User: Which surface of the ribosomal protein bS18 alanine N-acetyltransferase from Sulfurihydrogenibium does this nanobody cover?

Target: MTFRPLNPTEKEIVKSFLRDIFEKDFDDSFFSENNNPTVLEINGEIIGFLSYFYILDEAELFLIAVKKEFQGLGYGKILLEYLLNKLKENNVKVCYLEVSSKNSRVINLYKKFGFYEYGYREKYYSNSDDAILMKKEL

Starting nanobody: EVQLVESGGGLVQAGGSLRLSCVASGISFGRPFMAWYRQPPGNERDWVATIARGSSSYADSVKGRFTVSRDNAKNTLYLQMNSLEPEDTATYYCWDYRLGIWGQGTLVTVSS

Modelled complex:
């Protein structure tokens, strides 16, 4: 089990499994070097993806995803643990994120890791899909 | 859609001051990571300052003279420029780290 930077030639592999999960396309900003595109690889297969940014003592998690056939096996927890440890190693003091209000499973995961709601955006993702704004002190 | 619009540039004498503004529209209140860059005539864009929610950082060439700040209620990023020198002449741009977008720029000319 290996965490590593996404190779630029692998972008379409990740976009493909994200479409399977979210049924939408993700723009190139999620994969740019500035947004630390990171993969979880098991036995030569990419099964997880992170995109995040930090500067100074603050960070934002843009995207966390586990390939559909690998969901429910604890890899989401492993991805989030990797991120938070990486941020602590770099003296980051707070991490922010935005999540669909409909994604209760992921919201509950974030709460277990000490994220809490600090804001809300109506119709952020679509006319019927609001965003919950969450943060965690590190 | 998200737009960044800079303003406040102009002609100023060396030793003078200017305050630049960057108004953001179509984005959520409280954008955490923004920056100022500048592009001197005929040169590449250079980093000037970065602001997060609780902290800021500056290029050595402007440290102590420039101050970056933000008014979240107005979705406005500011750059206060004091003790201006002719080498500060440039088009100044604001930058959003998450989206990787630039504003249109505002020209600052510092005369000796």
């Amino acid at each position: 089990m290996t965490f590593r930077p996404l190779n630029p030639t692998e972008k379409e592999i990740v976009k493909s499994f994200l479409r399977d999960i979210f049924e939408k396309d993700f723009d190139d900003s999620f994969f740019s070097e500035n947004n630390n595109p990171t993969v979880l690889e098991i036995n030569g297969e990419i099964i997880g993806f992170l995109s995040y940014f930090y500067i100074l003592d603050e960070a934002e998690l843009f995207l966390i995803a586990v390939k559909k056939e690998f969901q429910g096996l604890g890899y989401g927890k492993i991805l989030l643990e990797y991120l938070l440890n990486k941020l602590k190693e770099n003296n980051v003091k707070v991490c922010y994120l935005e999540v669909s209000s409909k994604n209760s499973r992921v919201i509950n995961l974030y709460k277990k890791f000490g994220f809490y709601e600090y804001g809300y955006r109506e119709k952020y993702y679509s006319n019927s899909d609001d965003a919950i704004l969450m943060k965690k002190e590190l | 859609e998200v737009q960044l619009v800079e303003s406040g540039g102009g002609l100023v004498q060396a030793g003078g001051s200017l305050r630049l503004s960057c108004v953001a529209s179509g984005i959520s209140f409280g954008r955490p990571f923004m920056a100022w860059y500048r592009q001197p005539p005929g040169n590449e864009r250079d980093w000037v300052a970065t602001i997060a929610r609780g902290s800021s950082s500056y290029a050595d060439s402007v440290k102590g003279r420039f101050t970056v700040s933000r008014d979240n209620a107005k979705n406005t990023l500011y750059l206060q420029m004091n003790s201006l020198e002719p080498e500060d002449t440039a088009t100044y741009y604001c930058w959003d780290y998450r989206l990787g977008i630039w504003g249109q720029g505002t020209l600052v000319t510092v005369s000796s």

Reply: It covers a patch of strands and loops where the target's hydrophobic F53, I55, F62 and Y96 lie beside acidic D57, E58 and E60. Numbering is sequential along each chain, with no antibody scheme. All structures and binding effects here are model predictions, and experiments might show otherwise.

User: With that nanobody as the reference, what do F33T, R53M and S55L do?

Reply: They are predicted to be damaging, leaving no reliable pose. Originally, binder F33 in CDR1 rests on target F53, I55, A59 and E60, while binder S55 in CDR2 hydrogen-bonds to target D57. Threonine offers less hydrophobic surface, and leucine cannot make that bond.

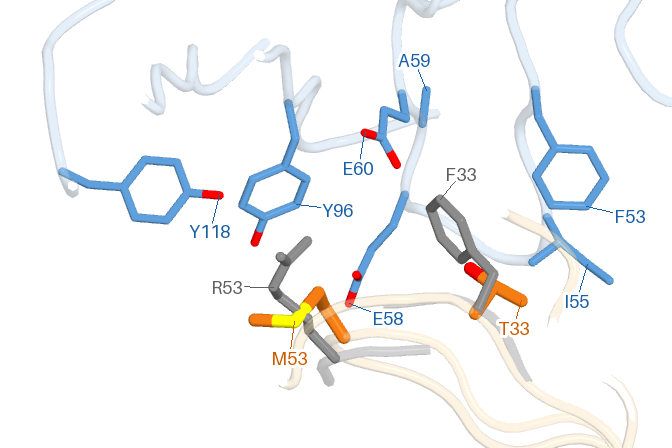
R53M and F33T overlaid on the reference pose near target F53, I55 and E58, with old side chains gray, new ones orange and target residues blue. Dashes in these pictures mark polar contacts in a single prediction; the discussion ignores those that don't recur across predictions.

User: What about F33M, A52R and Y97G?

Reply: Predicted affinity is lower, and the placement is uncertain. The mutant removes both binder rings lying on target F53 and I55, and arginine may crowd target E58, which binder A52 touches.

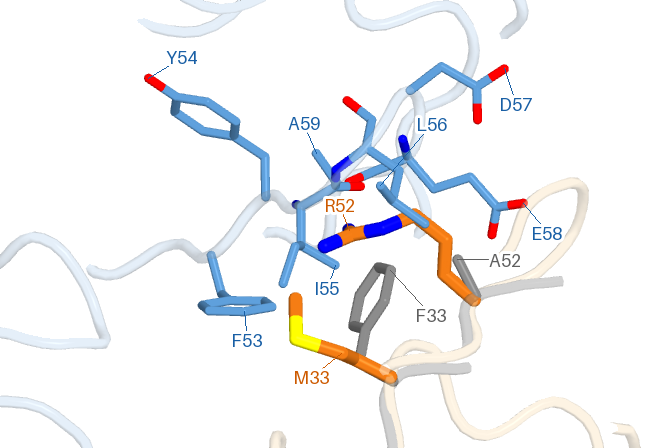
F33M and A52R overlaid on the reference pose near target F53, I55 and E58.

User: And G54K with R98N?

Reply: The pair is predicted to be tolerated, and the reference stays. Binder K54 keeps the backbone hydrogen bond to target E58, while binder residue 98, in CDR3, trades target F62 for E60 and E98. The pose shifts, bringing CDR1 to target Y124 but taking binder Y97 off target F53 and I55, perhaps an even exchange.

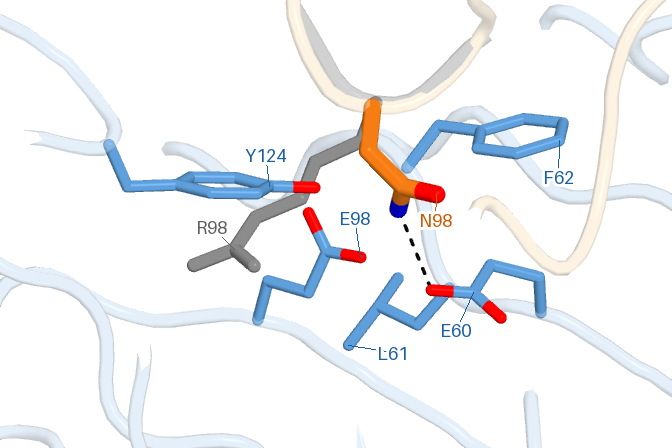
R98N near target E60, F62 and E98, with the old binder overlaid on the new pose.

User: How do F33S, T50Y, S57P and R98L fare?

Reply: The modelled interaction gets weaker, with no dependable pose. In the reference, binder F33 and T50 both touch target I55, and binder R98 lies against target F62. Serine may leave a gap where tyrosine adds awkward bulk.

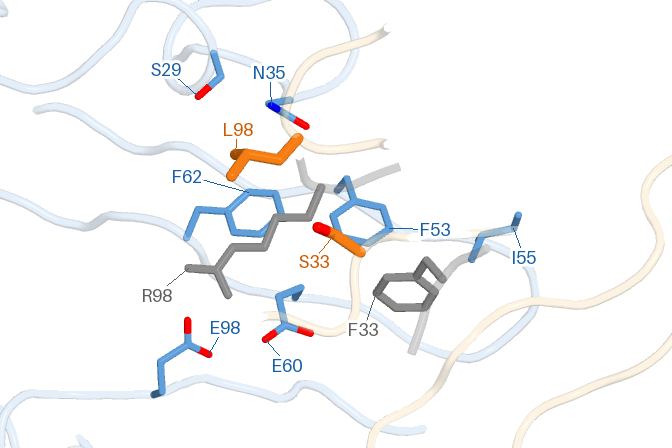
R98L and F33S near target F53, I55 and F62.

User: What follows from S28D, P32N and A52S?

Reply: Lower predicted affinity and an unresolved pose. Binder S28 has no lasting contact and P32 only grazes target E60, so their contacts explain little. Serine may fit poorly where binder A52 meets target E58.

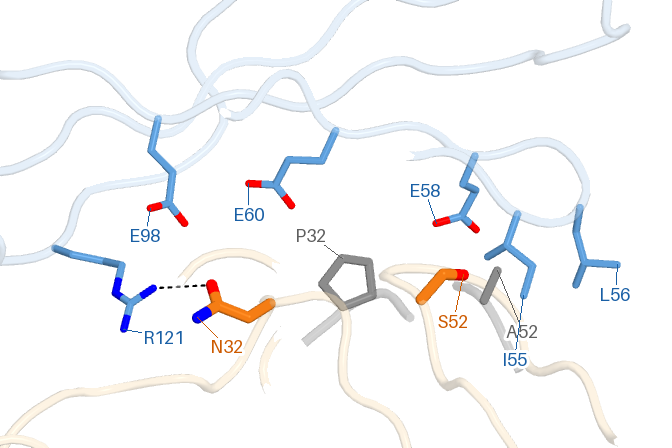
A52S and P32N near target E58 and E60.

User: And S28M, G54Y and Y97D?

Reply: This mutant is predicted to be damaging and cannot be placed reliably. Aspartate replaces the binder ring covering target F53 and I55, bringing negative charge toward an acidic surface. Tyrosine at binder position 54, beside target E58, could also contribute.

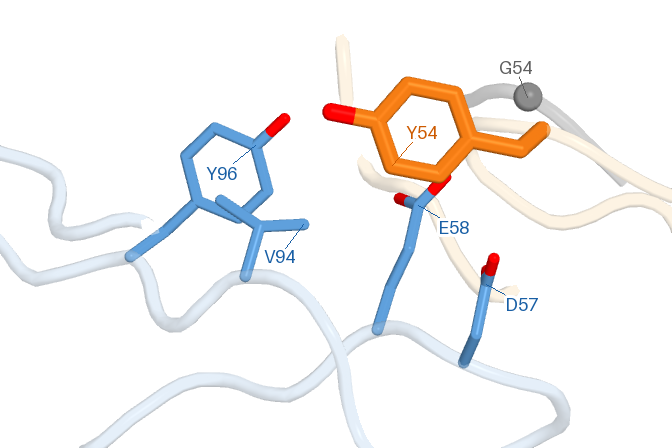
G54Y overlaid on the reference pose near target D57, E58 and Y96.

User: What happens with F33V, S55T, S56D and Y97V?

Reply: Predicted affinity is lower, without a trustworthy pose. Valines probably cover target F53 and I55 less well than rings, and the aspartate lands near the target's acidic loop, where binder S56 brushes target L56.

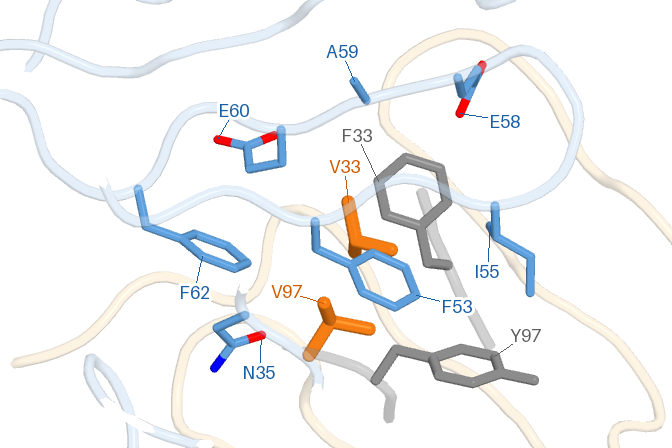
Y97V and F33V near target F53, I55 and F62.

User: How about G54L and S55E?

Reply: The modelled interaction is essentially unchanged, so neither is kept. Binder L54 adds packing on target E58, and binder R53 hydrogen-bonds to target Y118. Binder E55 makes a backbone bond to target E58 but loses serine's bond to D57 and sits near both acids, possibly offsetting the gains.

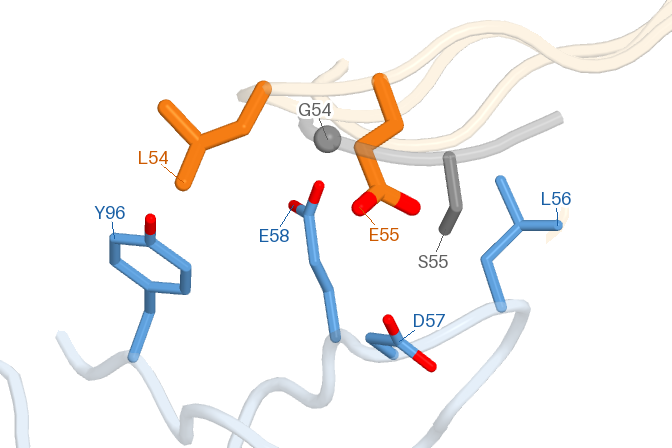
S55E and G54L near target L56, D57 and E58.

User: What do F33M and S57F give?

Reply: A weaker modelled interaction, with no convincing placement. Flexible methionine may not match binder F33's flat contact with target F53 and I55. Alternatively, phenylalanine may be too large where binder S57 skims target L56.

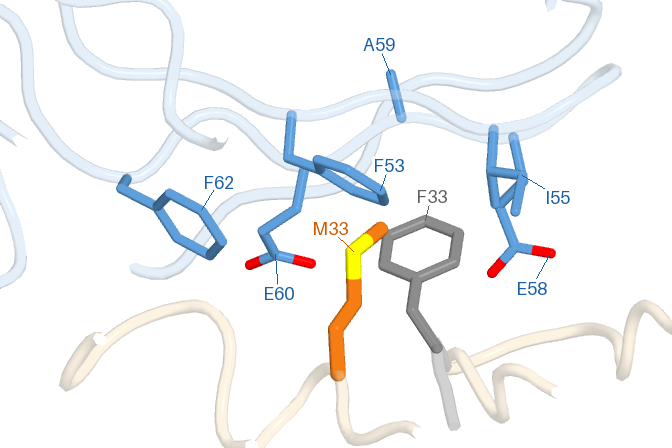
F33M near target F53, I55 and E60.

User: And P32I with G54R?

Reply: They are predicted to be advantageous, and this mutant becomes the reference. Binder R54 keeps the backbone bond to target E58 and now also lies against that residue, where positive charge plausibly helps. Binder I32, like proline, only grazes target E60. Neither mutation is tested alone.

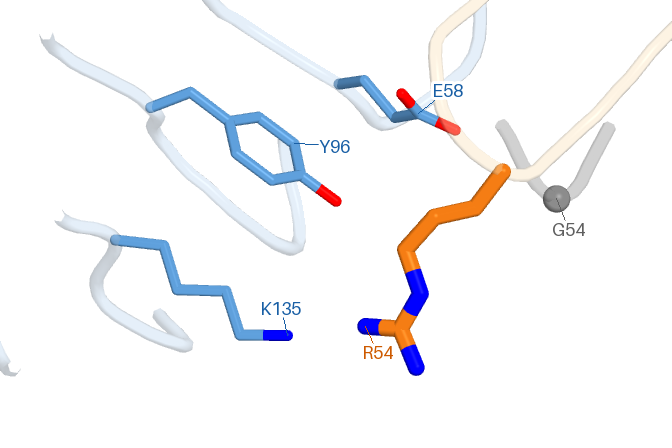
G54R near target E58, Y96 and K135.

User: From there, what do A52N and G100H do?

Reply: Predicted affinity is much lower, and the pose becomes unreliable. Both enlarge small binder residues: A52 against target E58, and G100, in CDR3, just reaching target N34. Crowding is a reasonable guess.

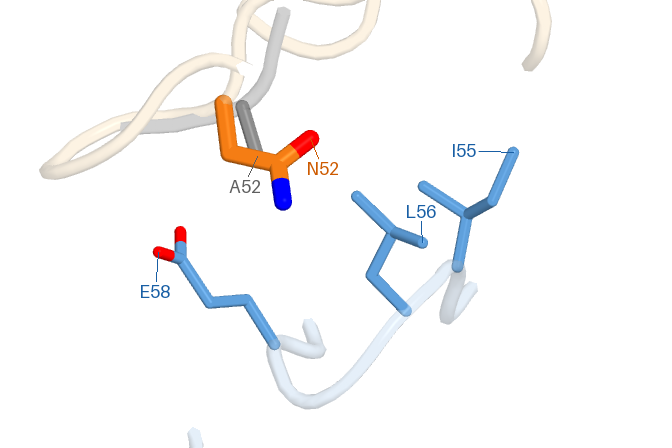
A52N near target I55, L56 and E58.

User: What about A52G, R53V and G100A?

Reply: The modelled interaction gets much stronger, making this the new reference. Binder G52 now hardly meets target E58. Binder V53 gives up arginine's salt bridges to target E60 and E98 and its bond to Y118, but keeps the backbone bond to E58 and the contact with Y96. The pose shifts: binder A100 makes a backbone bond to target S29 and touches F30, binder I32 reaches target Y96, and framework Y37 bonds to target N34. Some other contacts go, but the smaller CDR2 side chains may let the nanobody seat better.

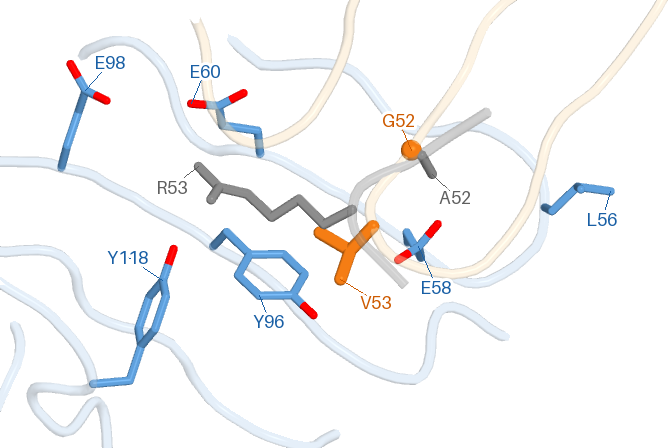
R53V and A52G near target E58, E60 and Y96.

User: And R31M, T50I, G52S and S56A?

Reply: Together they are predicted to be severely damaging. Binder M31 reaches target L133 and removes arginine's like-charge approach to target R121, binder I50 stays on target I55, and binder S52 bonds to target E58. Yet the binder's Y37 and Y97 lose bonds to target N34 and N35, and its S57 leaves target I55. A side chain at position 52 may disturb the seating.

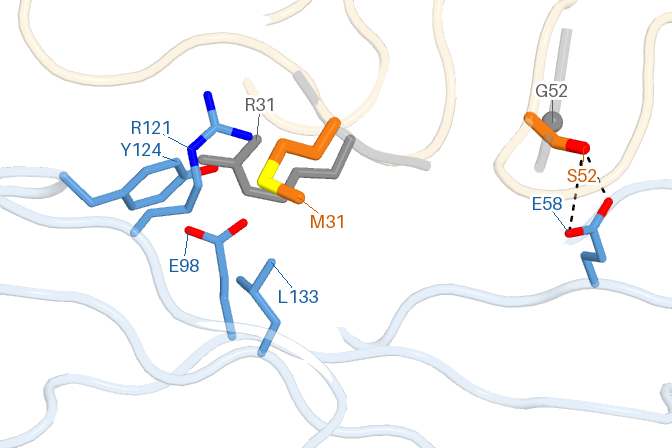
R31M and G52S near target E58, R121 and L133.

User: What comes of F29Y, G30N, S56A and S57A?

Reply: Predicted affinity is higher, and all are carried forward. Binder N30 bonds to target Y118 and touches L133, where glycine had no stable contact. Binder A57 adds target L56 to its contact with I55, suiting that hydrophobic spot, and binder R31 no longer crowds target R121. Binder Y29 and A56 make only glancing contacts.

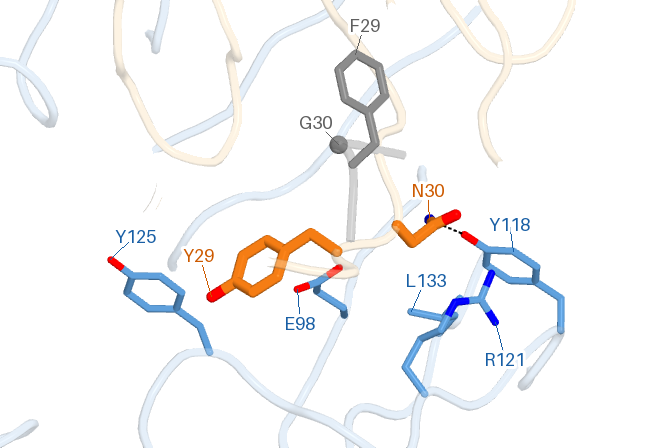
G30N and F29Y near target Y118 and L133, with the old binder overlaid on the new pose.

User: How do R54K, A56V and R98W compare?

Reply: The modelled interaction gets far weaker. Binder K54 keeps the backbone bond to target E58 but loses arginine's salt bridge to D57. Binder W98 contacts target F62, Y124 and Y125, forfeiting salt bridges to target E60 and E98 and a bond to L61's backbone. Added aromatic contact apparently cannot replace this charge pairing.

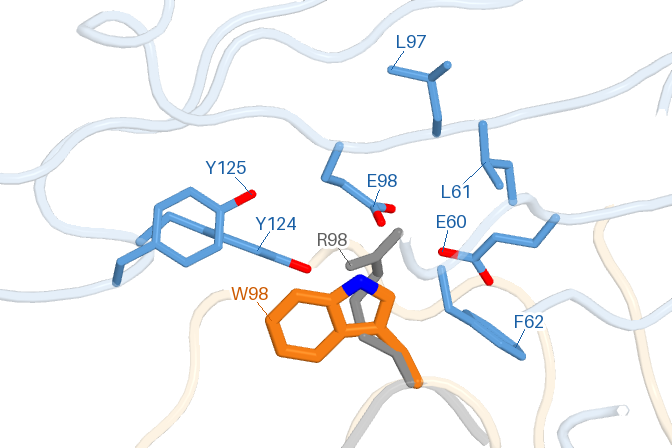
R98W near target E60, F62, E98 and Y124.

User: And I32L, F33L and Y97Q?

Reply: Predicted affinity is markedly lower. Binder L32 loses target Y96, and binder L33 keeps target F53 and gains F62 but leaves I55 and E58 through E60. Binder Q97 retains tyrosine's contacts and adds a bond to target N35, so the CDR1 losses seem the likelier cause.

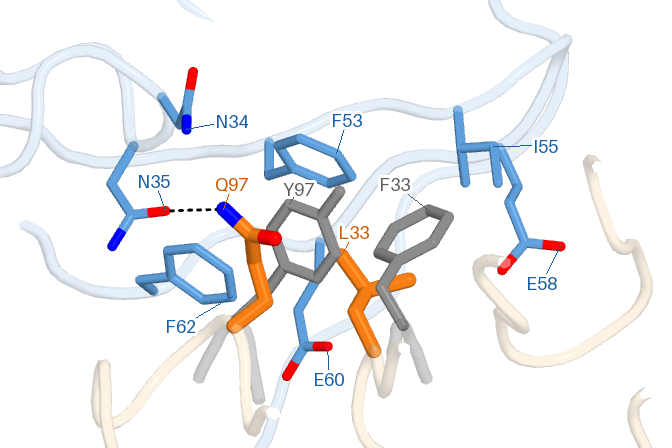
F33L and Y97Q near target N35, F53 and I55.

User: What about F33V with A100K?

Reply: They are predicted to be highly damaging, and no credible pose emerges. Valine probably cannot span binder F33's footprint across the target's strands, and lysine may not fit where binder A100 nestles against target S29.

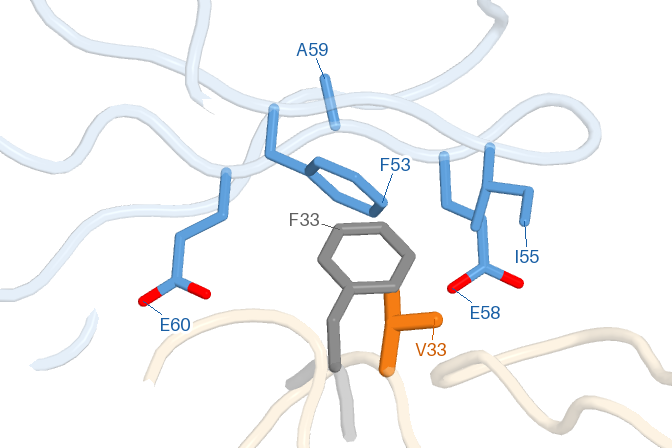
F33V near target F53, I55 and E60.

User: Which design is best overall, and what does this target want?

Reply: The best combines F29Y, G30N, P32I, A52G, R53V, G54R, S56A, S57A and G100A. Its modelled interface is confident, and its predicted affinity is far above the start's.

Final nanobody: EVQLVESGGGLVQAGGSLRLSCVASGISYNRIFMAWYRQPPGNERDWVATIGVRSAAYADSVKGRFTVSRDNAKNTLYLQMNSLEPEDTATYYCWDYRLAIWGQGTLVTVSS

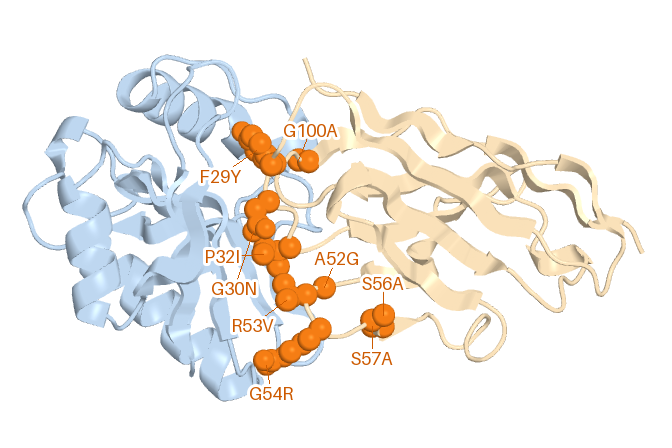
The whole final complex, with the target pale blue, the nanobody pale orange and changed side chains as orange spheres.

Since mutations always come in groups, individual roles are inferred. The predictions favor aromatic binder residues, F33 and Y97, over the target's F53, I55 and F62 patch, with hydrophobic I32 and V53 against target Y96. They favor arginine at binder positions 54 and 98, pairing with target D57 and with E60 and E98 respectively, while the CDR2 backbone bonds to target E58. Small side chains suit binder positions 52, 57 and 100, and polar N30 reaches target Y118. The changes to avoid are losing either aromatic ring, enlarging positions 52 or 100, and trading away the arginines once their salt bridges have formed.